# Nanobody substitutions at a helical surface of a TetR-type protein

The surface covered by this nanobody was made of two helical stretches and an adjoining loop on an HTH TetR-type domain-containing protein. It offered small and aliphatic side chains interspersed with polar and charged ones. All structures and binding outcomes described here were computed, with no measured affinities to back them.

Target sequence: MGRRRAFDEDEVVRAAVELFGGRSYDGVSIDDLVNHLGVHRNSLYKTFGSKRGLYLVALRRHLADDVRPLAETLAAATDAATALRLVTSADLGLLLLAAAERAPADEEVATEVTTALATVDQAIADALGIPIDLAAALTATALGLRLRGDPGGAGAALTRRLDPLD

Starting nanobody: QVQLQESGGGLVQAGGSLRLSCAASGRTFELQAMGWFRQAPGKEREFVAAVILIVGKTYNADSVKGRFTISRDNAKNTVSLQMNSLKPEDTAVYYCAAMKKIRNPYTSYDYWGQGTQVTVSS

This is the structural model for those sequences.
Amino acid sequence: MGRRRAFDEDEVVRAAVELFGGRSYDGVSIDDLVNHLGVHRNSLYKTFGSKRGLYLVALRRHLADDVRPLAETLAAATDAATALRLVTSADLGLLLLAAAERAPADEEVATEVTTALATVDQAIADALGIPIDLAAALTATALGLRLRGDPGGAGAALTRRLDPLD
Amino acid sequence: QVQLQESGGGLVQAGGSLRLSCAASGRTFELQAMGWFRQAPGKEREFVAAVILIVGKTYNADSVKGRFTISRDNAKNTVSLQMNSLKPEDTAVYYCAAMKKIRNPYTSYDYWGQGTQVTVSS
Repeated sequence: MGRRRAFDEDEVVRAAVELFGGRSYDGVSIDDLVNHLGVHRNSLYKTFGSKRGLYLVALRRHLADDVRPLAETLAAATDAATALRLVTSADLGLLLLAAAERAPADEEVATEVTTALATVDQAIADALGIPIDLAAALTATALGLRLRGDPGGAGAALTRRLDPLD
Repeated sequence: QVQLQESGGGLVQAGGSLRLSCAASGRTFELQAMGWFRQAPGKEREFVAAVILIVGKTYNADSVKGRFTISRDNAKNTVSLQMNSLKPEDTAVYYCAAMKKIRNPYTSYDYWGQGTQVTVSS
């Protein structure tokens, strides 16, 4: 009885975003995907072509669901401290892993990462009325603070130099 | 580790107004956004409105745009939903929701309240 489609594609992609974002591309096997998603291996290959194909779909889904809403929210930021807090509070795990792991060896991933970061930089530049290069530095700072696991005094010290009240 | 408690539901005539409130308690410093969803009998839960707490940016479903207004009071860890020009199709259980990270404001919530009934009579 073939009463349902092989799987819910939206659910599969959403779960893939979680797996790749938590364990990186190389840290997730096809068996991990099959077991976690509860789908047949042949169904994954028929739909996505490869692990790389699924990864690209998952990356694009992550950009649409997590990065674009961040960029839209940044439009309401009124100072650098708020912008840093918004970027550090966003769910950017898969974007960061894609940048570090896959972009160096995969031009299509590199393009997606570069475009996503440019979108965030532009949103900050527009919101704060600052040059794009300074916005990119703020983005890089927020991402670096996330990687350190310490968003404490370093971010505040920087933003005090950028948000003068004079 | 966050609890959400809705209030303000009830019975109202079509064309009337209600104001829902949601109080957050527990580790509320983690929250980045709060919103409202609703579920009518036999239907799927649907998005109503949301607000990004630090900046006050709001989102509304098309079906309630112009009639419902979400607002926040960060000092009290509450959000409110002012519902005007109510219609019988607004009858549902209304759920408060909150998220820990900035994500898609229409779908991605971590904490949920128990719900409050809103009934709009014709």

In the starting model, the nanobody's CDR2 lay across the helices. Its I52 touched target T73, V55 met A76, K57 met E72, I54 rested against T82, R85 and L86, and Y59 hydrogen-bonded to T73. From CDR1, Q32 touched target S89.

In CDR3, I102 sat against target L86 and A90 and formed a main-chain hydrogen bond with S89, while K101 and R103 leaned on target D91. The backbone of binder N104 bonded to that of target D65, and P105 lay against target P69. Each candidate below carried substitutions in the nanobody and was compared with the working design, meaning the best one up to that point.

## The target loop and the helix leading into it

K101L left predicted binding essentially unchanged. The CDR3 lysine had rested against target D91, and leucine kept that contact while also reaching S89. The positive charge therefore seemed to contribute little here, despite the neighbouring aspartate. The starting sequence remained the working design.

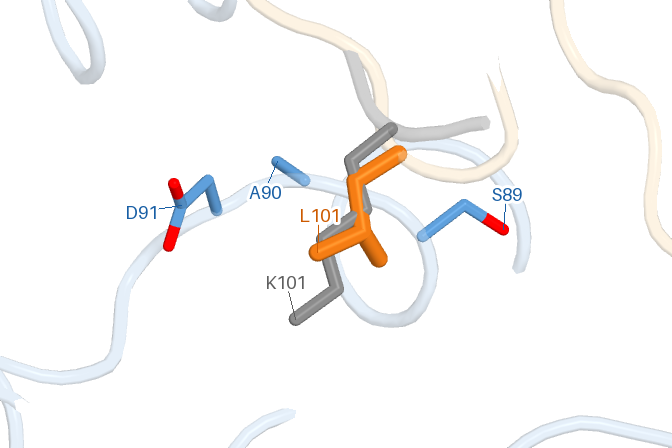
K101L is shown beside target S89, A90 and D91, with the old side chain in gray, the new one in orange and target residues in blue. Each close-up shows one of several predicted models, with close polar atoms joined by dashes; the text goes by what most predictions agree on, which may be fewer bonds.

I54K/P105L gave a far poorer predicted binder and was dropped. Binder I54 had covered target T82, R85 and L86, and P105 had met P69, but neither replacement could be placed reliably. Putting a charge against a partly nonpolar patch could have been costly, as could removing proline's restraint on CDR3. The pairing left the two effects unresolved.

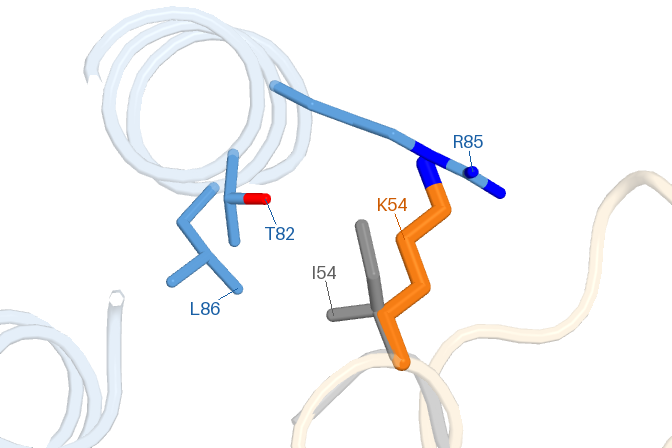
I54K is overlaid on the earlier design's pose, next to target T82, R85 and L86.

With I54L/Y59D, predicted binding stayed about the same. Leucine covered target T82, R85 and L86 as isoleucine had. Aspartate at 59 gave up the hydrogen bond to target T73 and found no lasting partner, and binder I102 lost touch with L86. The tyrosine's bond looked dispensable, although one substitution might have offset the other. Neither was kept.

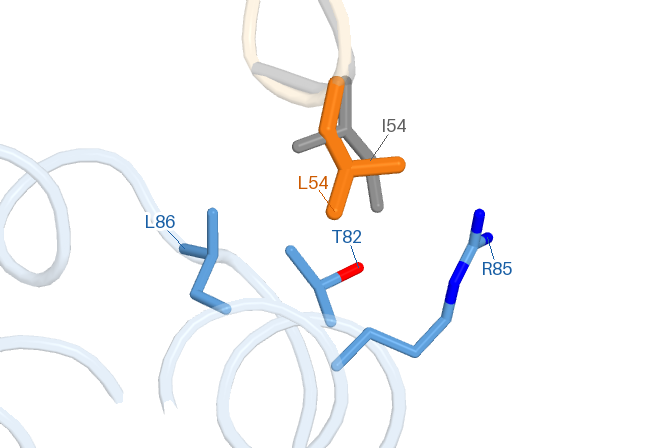
I54L is shown against target T82, R85 and L86.

I102T reduced predicted binding, so isoleucine stayed. It had contacted target L86 and A90 while its backbone bonded to S89, whereas the placement of threonine was uncertain. Threonine has the same branching near the backbone but is smaller and carries a hydroxyl, which suggested that this site preferred a more substantial nonpolar side chain.

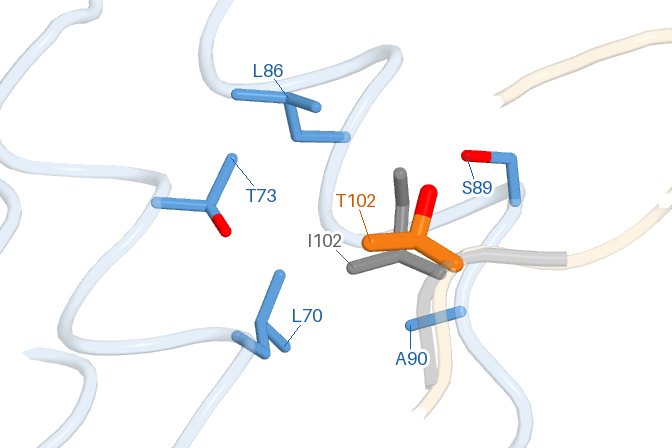
I102T is shown among target L70, T73, L86, S89 and A90.

The I54V candidate was expected to be a weaker binder and was set aside. No dependable arrangement replaced isoleucine's contacts with target T82, R85 and L86. Valine is also hydrophobic but has one carbon fewer, so it may have lacked the reach to cover this part of the helix.

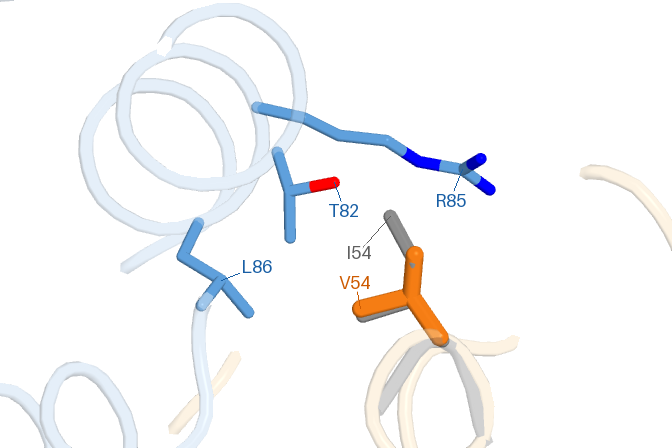
I54V appears beside target T82, R85 and L86.

## The acidic side of the site and the neighbouring helix face

S108R improved predicted binding and entered the working design. The CDR3 serine had made no persistent target contact, while arginine formed salt bridges with target E18, D66 and D91. Its long side chain and broad, positively charged tip apparently reached an acidic cluster that serine could not. Binder R103 lost its contact with D91, but that did not cancel the gain.

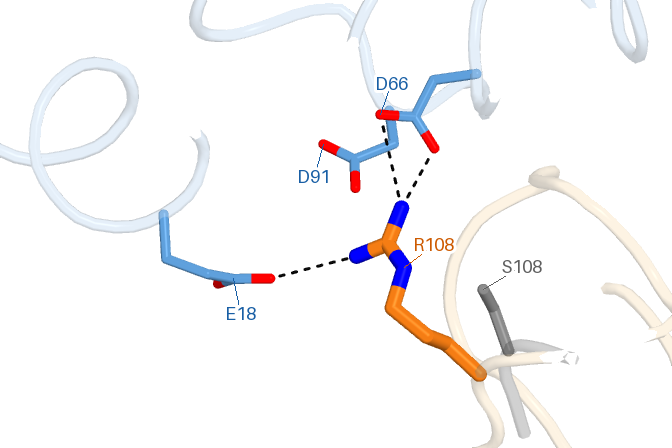
S108R is shown with target E18, D66 and D91.

I54L/N104G produced a better predicted binder, and both substitutions were carried forward. In the working design, I54 had touched only target R85 and L86, and leucine added T82. Glycine at 104 gave up asparagine's packing against target D65 but preserved the main-chain hydrogen bond, which needs no side chain. Binder R103 also regained D91. Fuller coverage of the helix or an easier turn in CDR3 could have explained the gain, but neither substitution was tested alone.

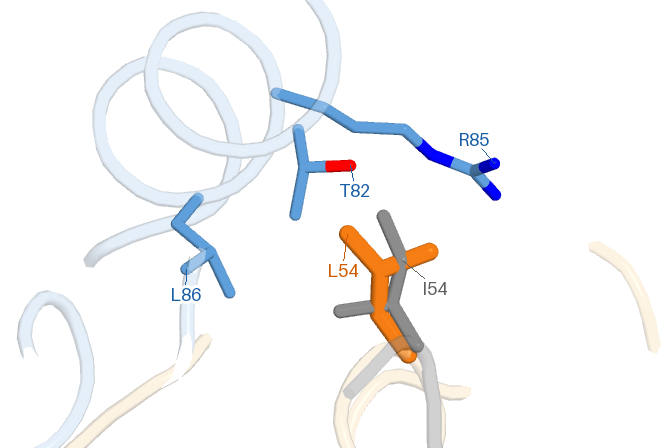
The I54L substitution of this pair is shown with target T82, R85 and L86.

L54K/I102A sharply reduced predicted binding and was discarded. Binder L54 had covered target T82, R85 and L86. By this stage, I102 lay against L86, S89 and A90, with backbone bonds to S89 and D91. Neither new residue had a trustworthy position, plausibly because a charge and a mere methyl group had replaced the aliphatic side chains around target L86.

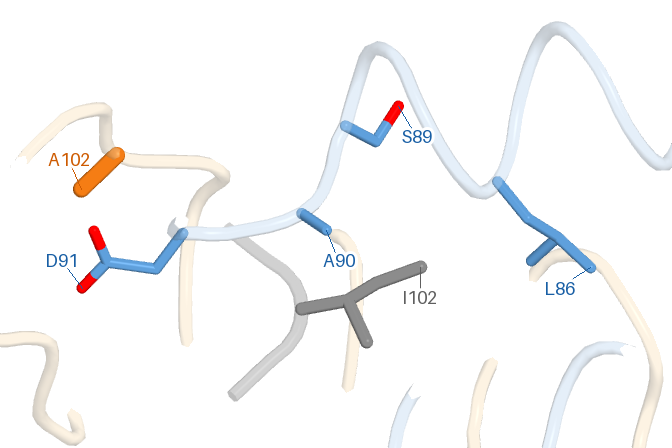
I102A is superimposed on the earlier pose, near target L86, S89, A90 and D91.

I102R/R108I was expected to be a much weaker binder, and the working design stood. The swap put a charge where isoleucine had met target L86 and A90, and a hydrocarbon where arginine had paired with D66 and D91. No reliable binding geometry emerged. Although overall composition was identical, each side chain probably now faced unsuitable chemistry.

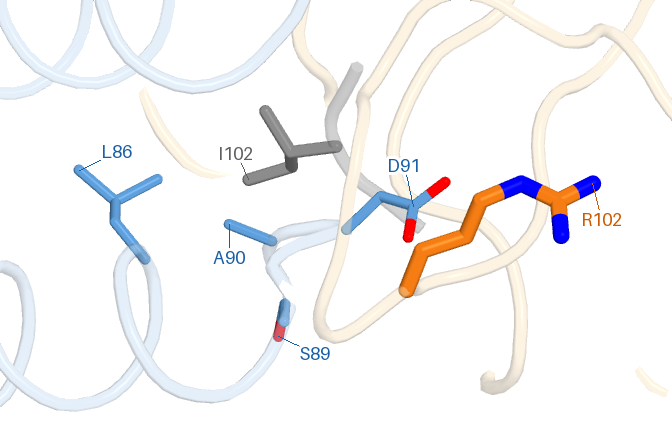
I102R is laid onto the earlier pose beside target L86, S89, A90 and D91.

For K101Y/R108N, predicted binding fell steeply, and the pair was not retained. Binder K101 had touched target D91 and R108 had bridged to D66 and D91, but their replacements could not be located with confidence. Short, neutral asparagine cannot form salt bridges, a likely source of the loss, though the bulky tyrosine may also have interfered.

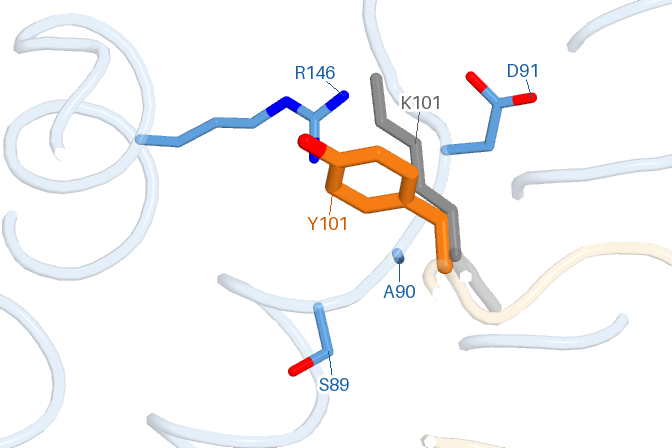
K101Y is shown with target S89, A90, D91 and R146.

I52L/R108K made a far poorer predicted binder and was rejected. The earlier contacts, binder I52 with target T73 and R108 with D66 and D91, gave way to an uncertain pose. Both substitutions were chemically conservative, but lysine lacks arginine's flat array of hydrogen-bond donors, and leucine branches differently from isoleucine. Either difference could have mattered.

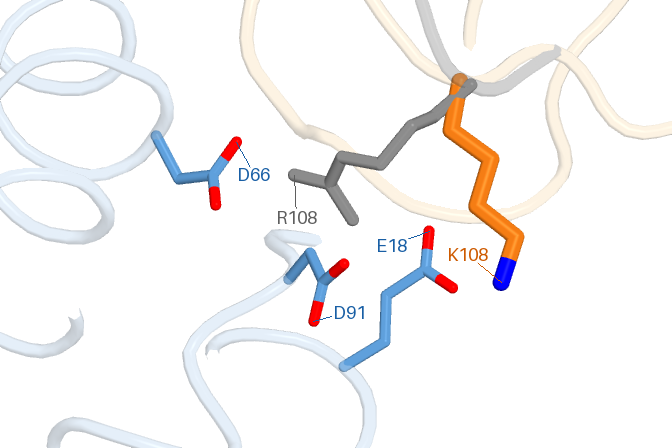
R108K is overlaid on the earlier pose with target E18, D66 and D91.

## CDR3 along the loop, CDR2 across the helices

Predicted binding was greatly reduced by K101H/I102M, which was not adopted. Histidine only grazed target S89 and D91, where lysine had rested on D91. Methionine retained the backbone bonds to S89 and D91 and the packing against S89 and A90, but lost L86. Elsewhere, binder T107 gained contact with target D65 and R108 lost its salt bridge to D66. Intact backbone bonds were evidently not enough, and the effects seemed to spread along CDR3.

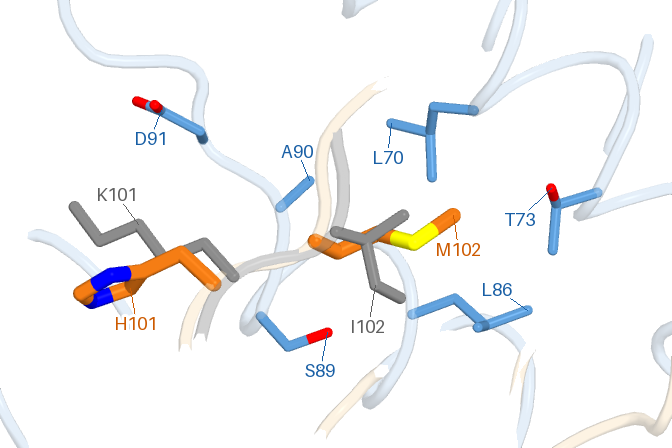
K101H and I102M are shown with target L70, T73, L86, S89, A90 and D91.

V55I/K101F was expected to bind far more weakly, leaving the working design as it was. Valine had met target A76 and lysine had met D91, while the new residues had no well-defined placement. Both substitutions added bulk, so crowding was possible. Every ring tried at 101 accompanied a large predicted loss, but always alongside another substitution.

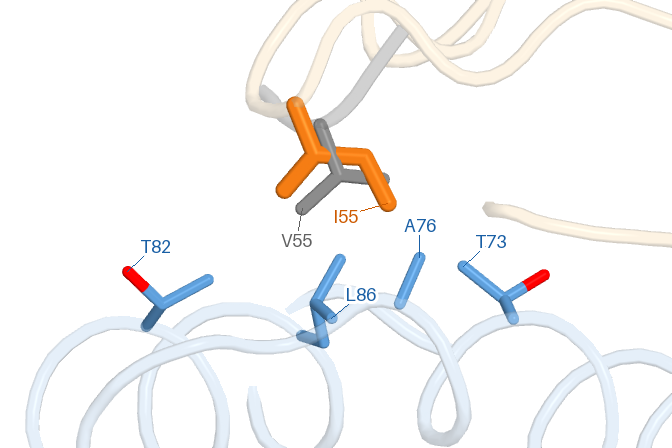
V55I is shown near target T73, A76, T82 and L86.

Y59F was a better predicted binder and became the working design. Removing the hydroxyl ended the hydrogen bond to target T73, and the ring instead lay against P69. Binder P105 also recovered its contact with P69, while Q32 lost a hydrogen bond to target S89. Aromatic rings often pack well against proline, and this nonpolar grouping was apparently worth more than the polar contacts it replaced.

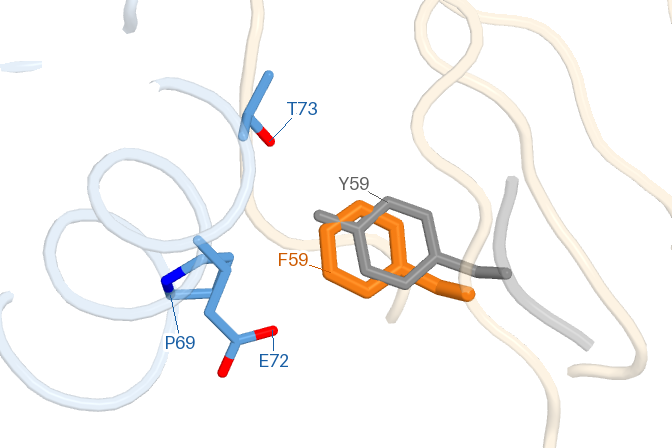
Y59F is shown beside target P69, E72 and T73.

I102Y/R103H greatly reduced predicted binding and went no further. Isoleucine had fitted against target L86, S89 and A90, and R103 had by now formed a salt bridge with D91. Neither replacement settled into a credible position. Tyrosine may have been too large for the site, and histidine, shorter and mostly neutral, would be a poor stand-in for arginine.

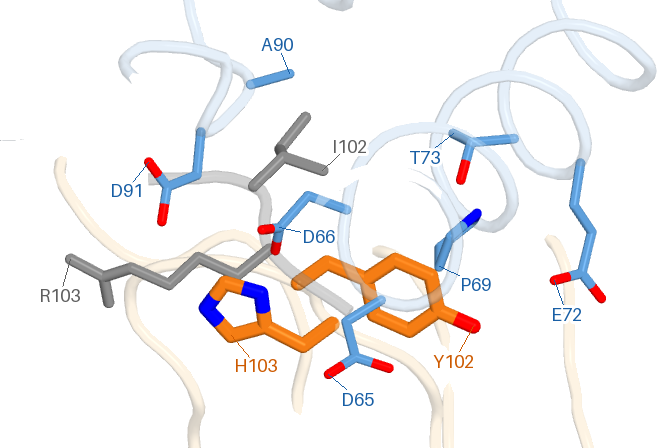
I102Y and R103H appear with target D65, D66, P69, E72, T73, A90 and D91.

I102L/Y106G was expected to be a stronger binder, and both substitutions joined the working design. Leucine kept the backbone bonds to target S89 and D91 and the contact with A90, but no longer packed against L86 or S89. Neither tyrosine nor glycine at 106 had a steady target partner. Binder Q32 regained its hydrogen bond to S89, and V55 lost a contact with L86. These contacts did not clearly explain the gain, and neither substitution could be credited alone.

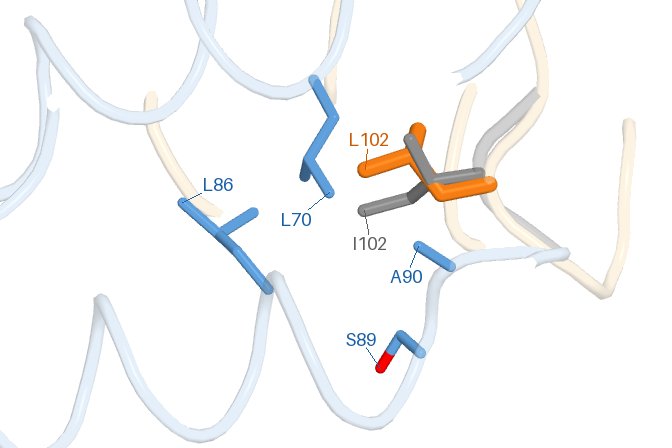
I102L is shown among target L70, L86, S89 and A90.

V55L/L102E yielded a much poorer predicted binder and was left behind. Binder V55 had touched target A76, and L102 had lain on A90 with its backbone bonded to S89 and D91. The candidate's pose was too uncertain to read. Glutamate would have brought a negative charge into a nonpolar site close to D91, a plausible penalty, although the larger residue at 55 may have contributed.

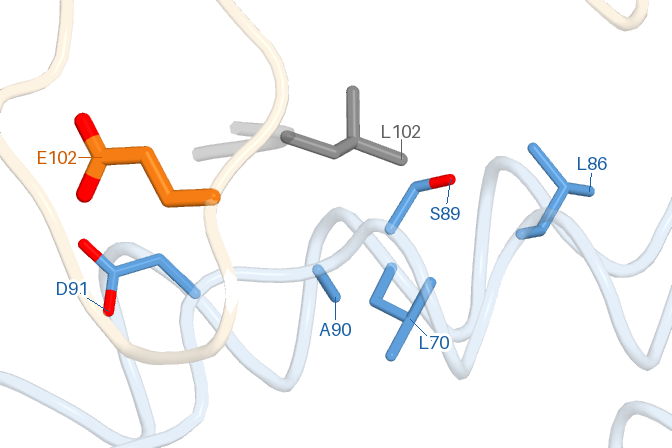
L102E is placed on the earlier pose beside target L70, L86, S89, A90 and D91.

With P105S, predicted binding was much reduced, so proline was retained. It had rested against target P69, whereas serine made no lasting contact, and binder F59 lost P69 as well. Proline probably both supplied a nonpolar surface and held CDR3 in a shape that supported the neighbouring contact from CDR2.

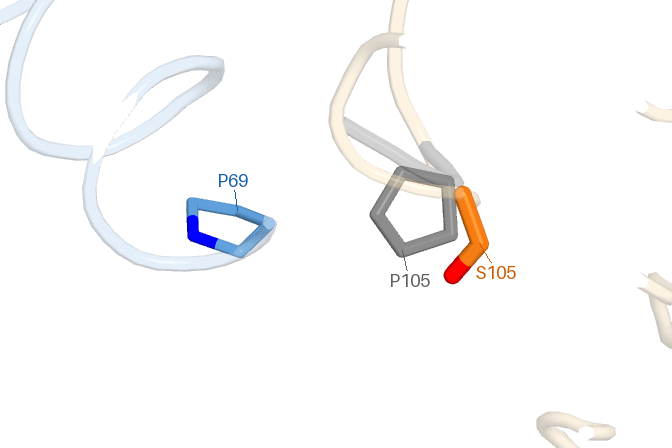
P105S is shown opposite target P69.

## The interface as a whole

The best design overall came from the I102L/Y106G candidate and carried I54L/Y59F/I102L/N104G/Y106G/S108R relative to the start. It was a far better predicted binder than the starting nanobody, and its interface was modelled with confidence.

Final nanobody: QVQLQESGGGLVQAGGSLRLSCAASGRTFELQAMGWFRQAPGKEREFVAAVILLVGKTFNADSVKGRFTISRDNAKNTVSLQMNSLKPEDTAVYYCAAMKKLRGPGTRYDYWGQGTQVTVSS

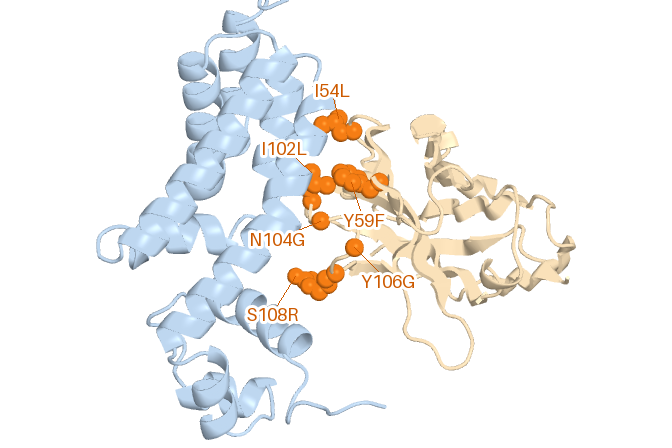
The whole final complex is shown with the target in pale blue, the binder in pale orange and the side chains that differ from the start as orange spheres.

On the helices, the predictions favored nonpolar side chains of well-matched size. Leucine or isoleucine at binder position 54 covered target T82, R85 and L86, while F59 and P105 shared target P69. Binder I52 and V55 remained against T73 and A76, though alternatives there were tried only in pairs. At the target loop, the preference was for leucine or isoleucine at 102, lying on A90 with its backbone bonded to S89 and D91. Glycine sufficed at 104 for the backbone bond to target D65 and was also accommodated at 106.

Toward the acidic residues, the predictions favored arginine. Binder R103 paired with target D91, and R108 gave a gain on its own. The partners of R108 shifted among target E18, D66 and D91, with only E18 remaining in the final model, so the acidic region was a firmer guide than any particular salt bridge.

The clearest things to avoid, each of which reduced predicted binding by itself, were valine at 54, threonine at 102 and serine at 105. With less certainty, the paired substitutions also argued against a charge at 54 or 102, a ring at 101, a departure from leucine or isoleucine at 102, and the replacement of arginine at 103 or 108.